# Editing an antibody Fv against a T9SS type A sorting domain-containing protein

The target is a T9SS type A sorting domain-containing protein from Phaeodactylibacter sp., possibly just one domain of it.

Target sequence: MQTIKPPIEQAKRGKQAAELRISPNPARELLTVILPDHLTTGQLELYDMQGRQILQRTLVSQRSEVRLPGVQGVYIVMIYTSDSNLLHRQLLVIQ

Starting Fv, numbered sequentially along each chain: VH: QVQLVQSGAEVKKPGASVKVSCKASGYTFTNYFINWVRQAPGQGLEWIGVIRALNGNTWLDQKFKDRVTITVDKSTSTAYMELSSLRSEDTAVYYCARDSMGLLAFDYWGQGTLVTVSS VL: EIVLTQSPATLSLSPGERATLSCRASESVLDNGINYLNWFQQKPGQPPKLLIHAGSYLHSGVPSRFSGSGSGTDFTLTISSLEPEDFAVYFCQQSVNNIYTFGGGTKVEIK

Here is the predicted structure of the unmutated complex.
Amino acid sequence: MQTIKPPIEQAKRGKQAAELRISPNPARELLTVILPDHLTTGQLELYDMQGRQILQRTLVSQRSEVRLPGVQGVYIVMIYTSDSNLLHRQLLVIQ
Amino acid sequence: QVQLVQSGAEVKKPGASVKVSCKASGYTFTNYFINWVRQAPGQGLEWIGVIRALNGNTWLDQKFKDRVTITVDKSTSTAYMELSSLRSEDTAVYYCARDSMGLLAFDYWGQGTLVTVSS
Amino acid sequence: EIVLTQSPATLSLSPGERATLSCRASESVLDNGINYLNWFQQKPGQPPKLLIHAGSYLHSGVPSRFSGSGSGTDFTLTISSLEPEDFAVYFCQQSVNNIYTFGGGTKVEIK
């Protein structure tokens, strides 16, 4: 299907989930983020289901641990390259 | 409070162009996308395209690709949509809408701009 | 392209009645746990207003009589007890992948 996309190249790059990993899900206190090969930096954003940004973190290594908010609920996690291209979008449950 | 305020109604002849503006306020303009959607009288909603306010990158529905230009002016927090080679079937209300990056949902809409194309 | 089919086209009801509106997608709109299906309300002469996002999540300020359900391809908007201001046209919209498309709408009109 040929349509013009938002910068989410990206639905495809998110489908590269075999290289990019976010665990655990559900999570409690910490989220481990593994960026795709060749990437050692990135950005993480966490949104609640009202669309409010809860957390923004610069990822400074291929493997990062991110401390999560203590409020249980359903969230959306988004991972970007350092130049703001979306790599991954996923539902995250915090318990 | 978030607002999107659009320019006023336009009456155009076939073959002309129209440029509709959408001024945003109440939020950080560059953190969001702006979408353009139209609705012909008595008809449903039709997506035209989207712009990332941060960098000006655009994505357009294929049927508009050759006739539509979407731009932003970050200094005035304003998005623009220009539609060229107007035809009578382009008569519609044109809306801008803010796209929530986390939800991909159009959470705030402009008031609409009626564009009438008649001979 | 993902086609959204809304039914019924018109729903004639009285205030206080329950409204059930259907939206069916030609392909799944579920991706990484997120249902990319939104619901909008539109009254004559007004822009659409977001009611529900991600299939079932109520947008801020929307009355609790509105609810969304479903996953994948089959979605439902329910208005538990119609108020006079709820007589309007309702659209579903999908935003999965690269395609933003709208359903044809369901008009909820007073009987």

All structures and binding effects here are predicted by computation, and none is measured.

1. Q: What does VH G102D do in CDR-H3?

A: It scores far below the starting design and is dropped. VH Gly102 lightly brushes target Tyr47, Ile76, Met78 and Arg89, whereas the mutant cannot be placed reliably on the target. This largely hydrophobic patch probably accommodates a carboxylate poorly.

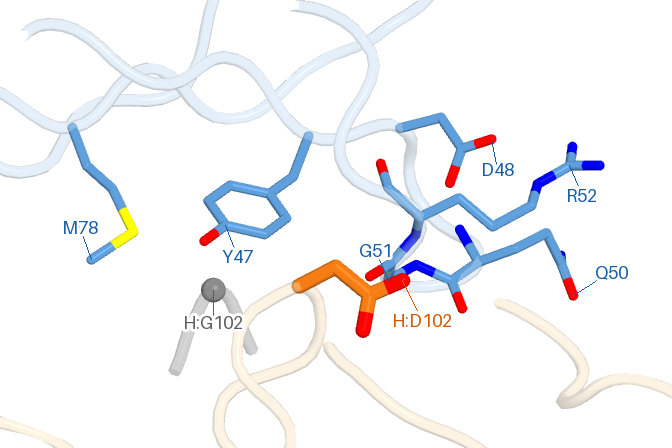
VH G102D overlaid on the earlier pose, with the old residue gray, the new one orange and target residues, including Tyr47 and Met78, blue. Throughout, dashed lines are the polar contacts of just the one model drawn; only those that persist from model to model count as bonds in the text.

2. Q: How does VL G33T fare in CDR-L1?

A: The mutant scores below the start, so glycine stays. VL Gly33 grazes target Leu91, and threonine hydrogen-bonds to that residue's backbone. However, the pose moves, VL Asn32 loses its backbone bond to target Leu91, and VH Phe33 leaves target Pro7. A branched residue may distort a turn that suits glycine.

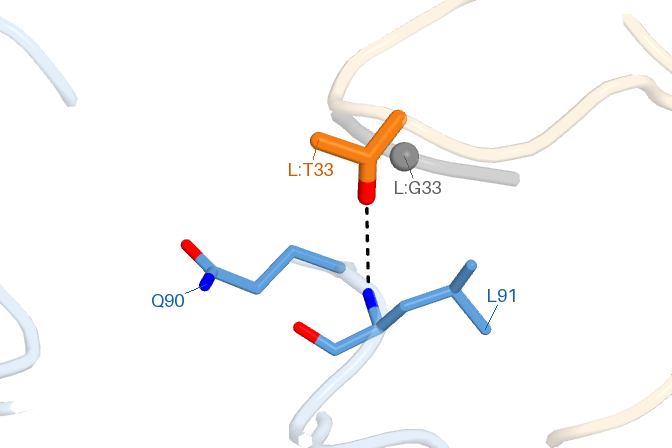
VL G33T beside target Gln90 and Leu91.

3. Q: What comes of VH W59T in CDR-H2?

A: It scores above the start and becomes the best design so far. The tryptophan lies along target Ile4 to Pro7 and hydrogen-bonds to the backbone of Lys5. Threonine keeps that bond and the Pro6 contact, while VH Asn57 gains target Thr3. The smaller side chain may let the target's N-terminal stretch settle more comfortably.

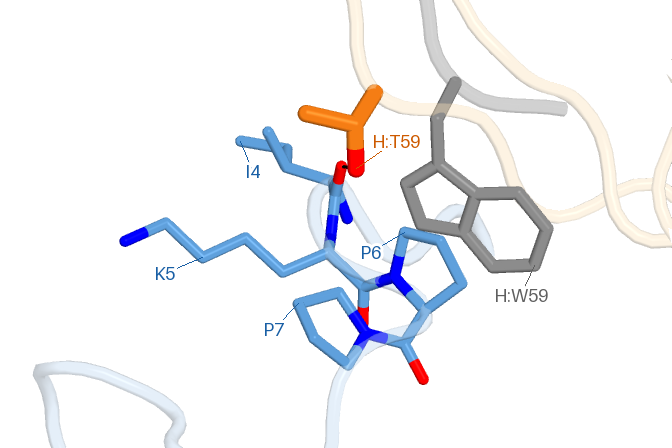
VH W59T with target Ile4, Lys5, Pro6 and Pro7.

4. Q: What happens with VH L103S in CDR-H3?

A: This scores far below the best design so far and is discarded. VH Leu103 rests against target Met49 and Gly51, but serine finds no lasting partner. In the altered pose, VL Tyr36 gains a hydrogen bond to target Arg89 and VH Asn57 loses target Thr3. Lost hydrophobic packing is the likely cost.

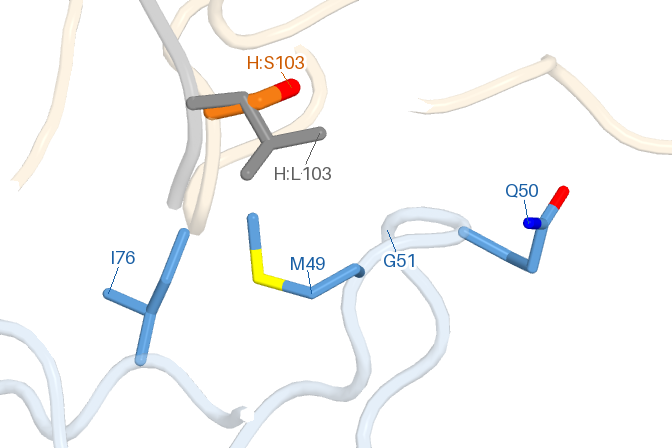
VH L103S near target Met49, Gln50, Gly51 and Ile76.

5. Q: How does VH R52N in CDR-H2 compare?

A: It scores below the best design so far, and arginine remains. Both residues hydrogen-bond to the backbone of target Ser84. With asparagine the binder shifts, parting VH Asn57 from target Thr3 and ending VL His53's packing against target Met49. Making the same bond with a shorter side chain may pull other contacts apart.

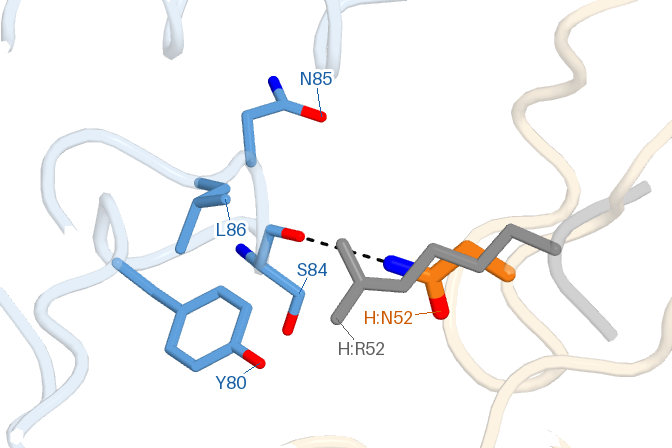
VH R52N with target Tyr80, Ser84, Asn85 and Leu86.

6. Q: What is the effect of VH G102P?

A: Scoring above the best design so far, it is carried forward. Where glycine only skimmed the surface, proline packs against target Tyr47 and Met78, although VH Thr59 loses target Pro6 and VH Leu103 loses target Met49. A compact nonpolar ring seems to suit this patch where aspartate did not.

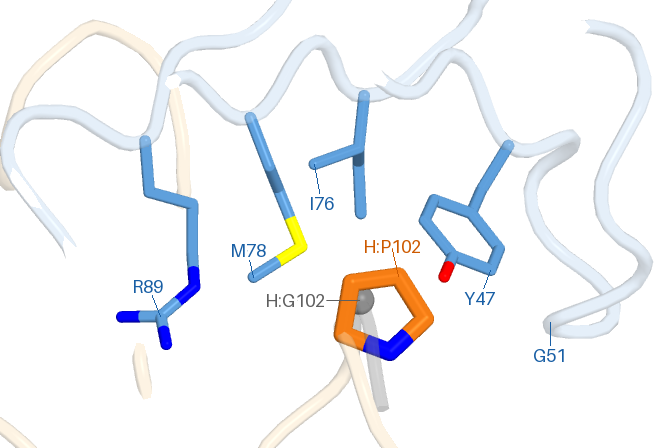
VH G102P among target Tyr47, Ile76, Met78 and Arg89.

7. Q: What does VH L54A do in CDR-H2?

A: It scores level with the best design so far and is not adopted. The pose changes, but neither residue touches the target consistently, which suggests this side chain contributes little.

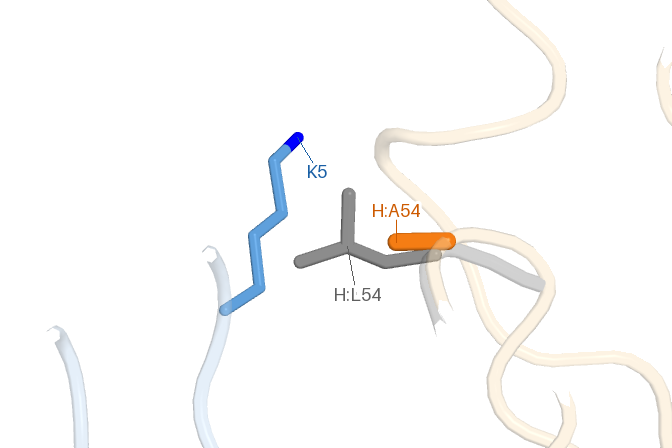
VH L54A near target Lys5, with the earlier binder overlaid on the new pose.

8. Q: How does VL N97R fare in CDR-L3?

A: The score hardly moves, so asparagine stays. VL Asn97 sits against target Lys12, while arginine holds no stable contact. The binder repositions and VH Met101 meets target Leu86, perhaps offsetting the loss.

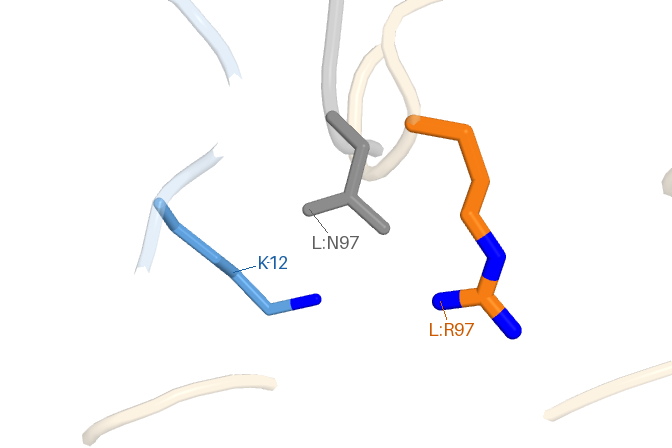
VL N97R near target Lys12, with the earlier binder overlaid on the new pose.

9. Q: What follows from VH L104E in CDR-H3?

A: The mutant scores about the same as the best design so far and is left behind. Glutamate packs against target Arg89 as leucine does, and adds a salt bridge to it. As the pose adjusts, the VL Ser60 backbone also hydrogen-bonds to target Gln50. The cost of stripping water from the charges may cancel these gains.

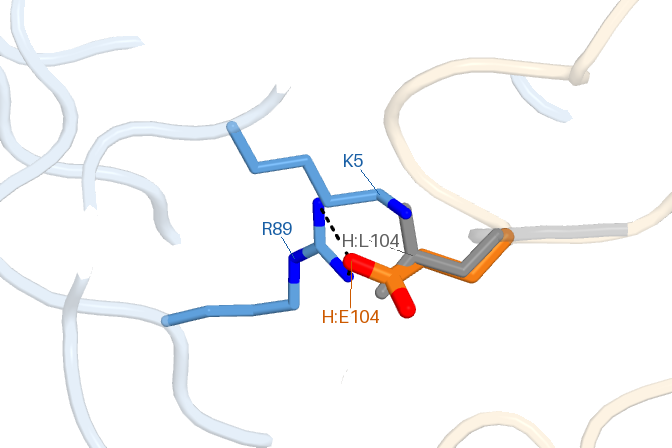
VH L104E with target Lys5 and Arg89.

10. Q: What about VH L104Y at the same position?

A: It scores on a par with the best design so far, which keeps its leucine. Tyrosine also lies against target Arg89, and a shift brings VH Leu103 onto target Gln50. Quite different side chains can apparently supply the packing at Arg89.

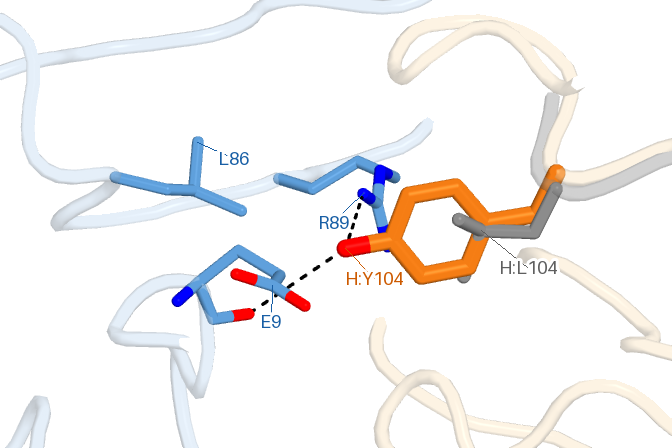
VH L104Y near target Glu9, Leu86 and Arg89, with the earlier binder overlaid on the new pose.

11. Q: What happens with VH L103Y + L104W?

A: The pair scores far below the best design so far and is rejected. The two leucines contact target Gly51 and Arg89, respectively. VH Tyr103 instead meets target Met49 and Ile76 and hydrogen-bonds to the Met49 backbone, while VH Trp104 touches target Lys5 and Arg89. These added contacts do not explain the drop. Extra bulk may force the accompanying change of pose, but neither edit can be blamed alone.

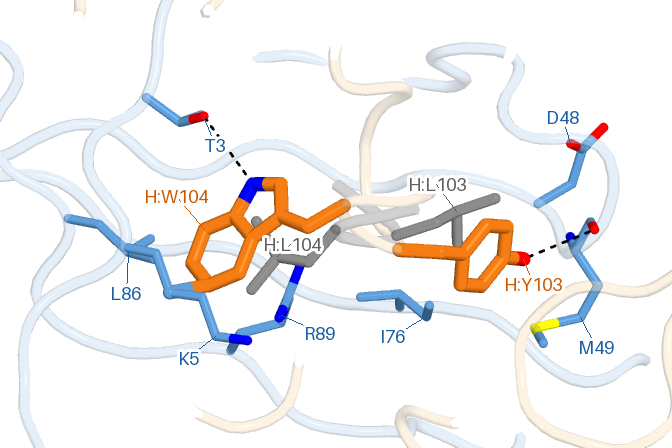
VH L103Y + L104W among target Lys5, Met49, Ile76 and Arg89.

12. Q: How does VL L58I in CDR-L2 compare?

A: The score is essentially unchanged, and leucine is retained. Its glancing contact with target Gln50 disappears with isoleucine, while VH Leu103 picks up that target residue in a shifted pose. Little seems to depend on this side chain.

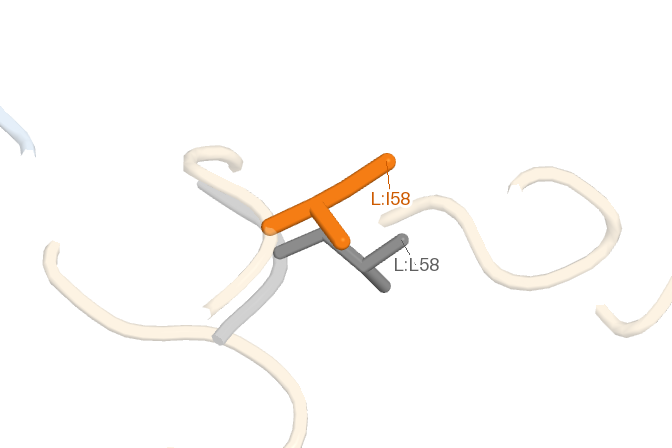
VL L58I, with no target residue near enough to draw.

13. Q: What comes of VH M101P + P102V?

A: This mutant scores above the best design so far and replaces it. Beforehand, VH Met101 only brushes target Gly51 and Tyr80, whereas VH Pro101 makes a backbone hydrogen bond to target Arg89. Valine at VH 102 keeps target Tyr47 and trades Met78 for Ile76. The binder also resettles, bringing VH Phe33, Val50 and Arg52 against target Ile8. A reshaped loop may improve the wider fit, though the two edits' contributions cannot be separated.

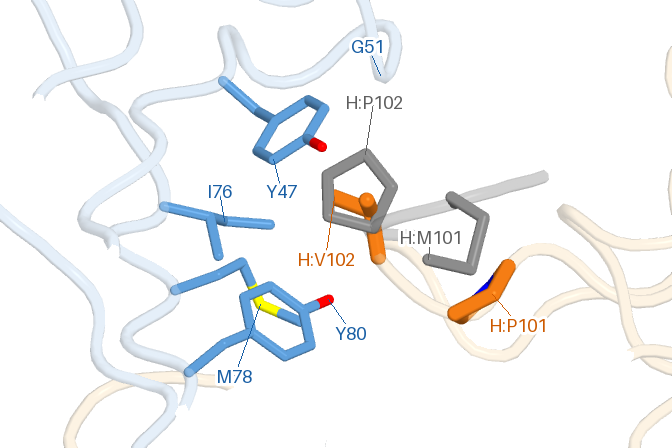
VH M101P + P102V with target Tyr47, Gly51, Ile76, Met78 and Tyr80.

14. Q: What does VL N98R do in CDR-L3?

A: It scores about even with the best design so far and is not kept. Asparagine contacts target Pro7 and Ile8, while arginine contacts Ile8 and Glu9 and forms a salt bridge with the latter. It also approaches target Arg89, where repulsion may cancel the benefit.

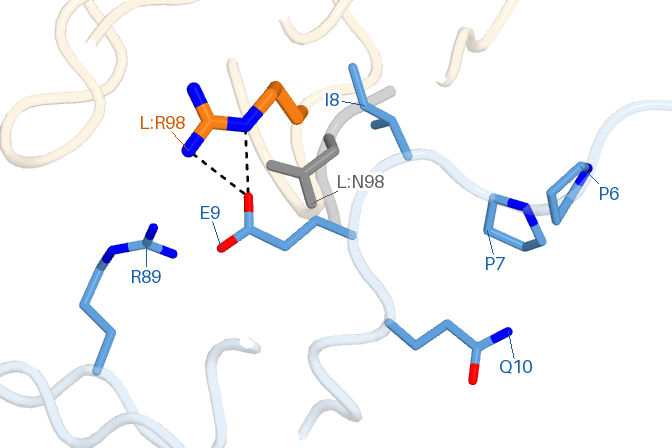
VL N98R near target Pro7, Ile8, Glu9 and Arg89.

15. Q: How does VL I34T + Y57P fare?

A: It scores far below the best design so far and is set aside. VL Ile34 nestles among target Ile76, Arg89, Gln90 and Leu91, and VL Tyr57 covers target Met49. The mutant yields no dependable pose. Lost packing or a proline-distorted CDR-L2 could be responsible, but neither edit is tested alone.

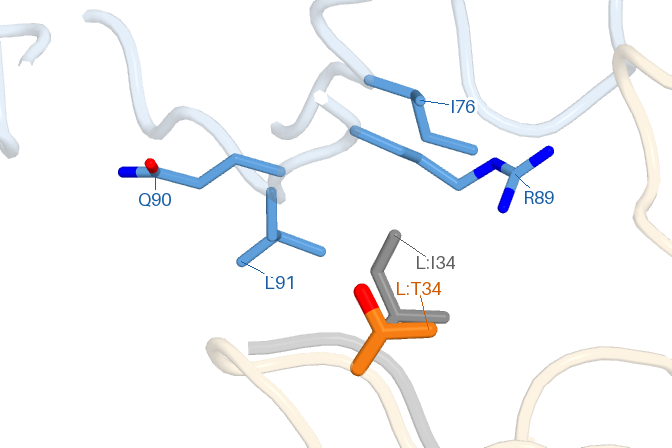
VL I34T overlaid on the earlier pose, beside target Ile76, Arg89, Gln90 and Leu91.

The overall best is mutant 13, which carries VH W59T + M101P + G102V. It scores far above the start, and its interface is predicted with confidence.

Final sequence: VH: QVQLVQSGAEVKKPGASVKVSCKASGYTFTNYFINWVRQAPGQGLEWIGVIRALNGNTTLDQKFKDRVTITVDKSTSTAYMELSSLRSEDTAVYYCARDSPVLLAFDYWGQGTLVTVSS VL: EIVLTQSPATLSLSPGERATLSCRASESVLDNGINYLNWFQQKPGQPPKLLIHAGSYLHSGVPSRFSGSGSGTDFTLTISSLEPEDFAVYFCQQSVNNIYTFGGGTKVEIK

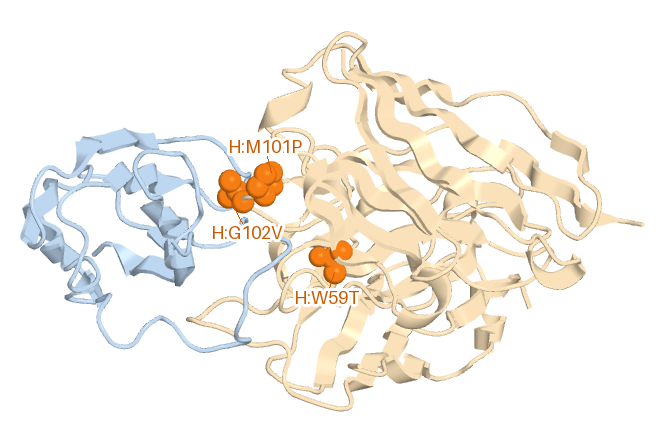
The final complex, with the target pale blue, the binder pale orange and side chains that differ from the start as orange spheres.

Q: What does this target want from a binder?

A: The predictions favor compact nonpolar residues in CDR-H3. That means proline or valine at VH 102 against the patch around target Tyr47, with valine tested only alongside VH Pro101, and leucine at VH 103 against target Gly51. VH 104 covers target Arg89 about equally well as leucine, glutamate or tyrosine. Elsewhere in VH, they favor threonine over tryptophan at 59, and the long Arg52, which bonds to the target Ser84 backbone and joins VH Phe33 and Val50 around target Ile8.

In the favored model, VL Asn32 hydrogen-bonds to the target backbone at Arg89 and Leu91, with VL Gly33 beside it and hydrophobic VL Ile34 against the same strand. VL His53 and Tyr57 cover target Met49.

The predictions disfavor aspartate at VH 102, serine at VH 103, paired large aromatics at VH 103 and 104, asparagine at VH 52, threonine at VL 33, and VL I34T + Y57P. Added salt bridges bring no clear predicted gain, so a close fit appears to matter more than extra contacts.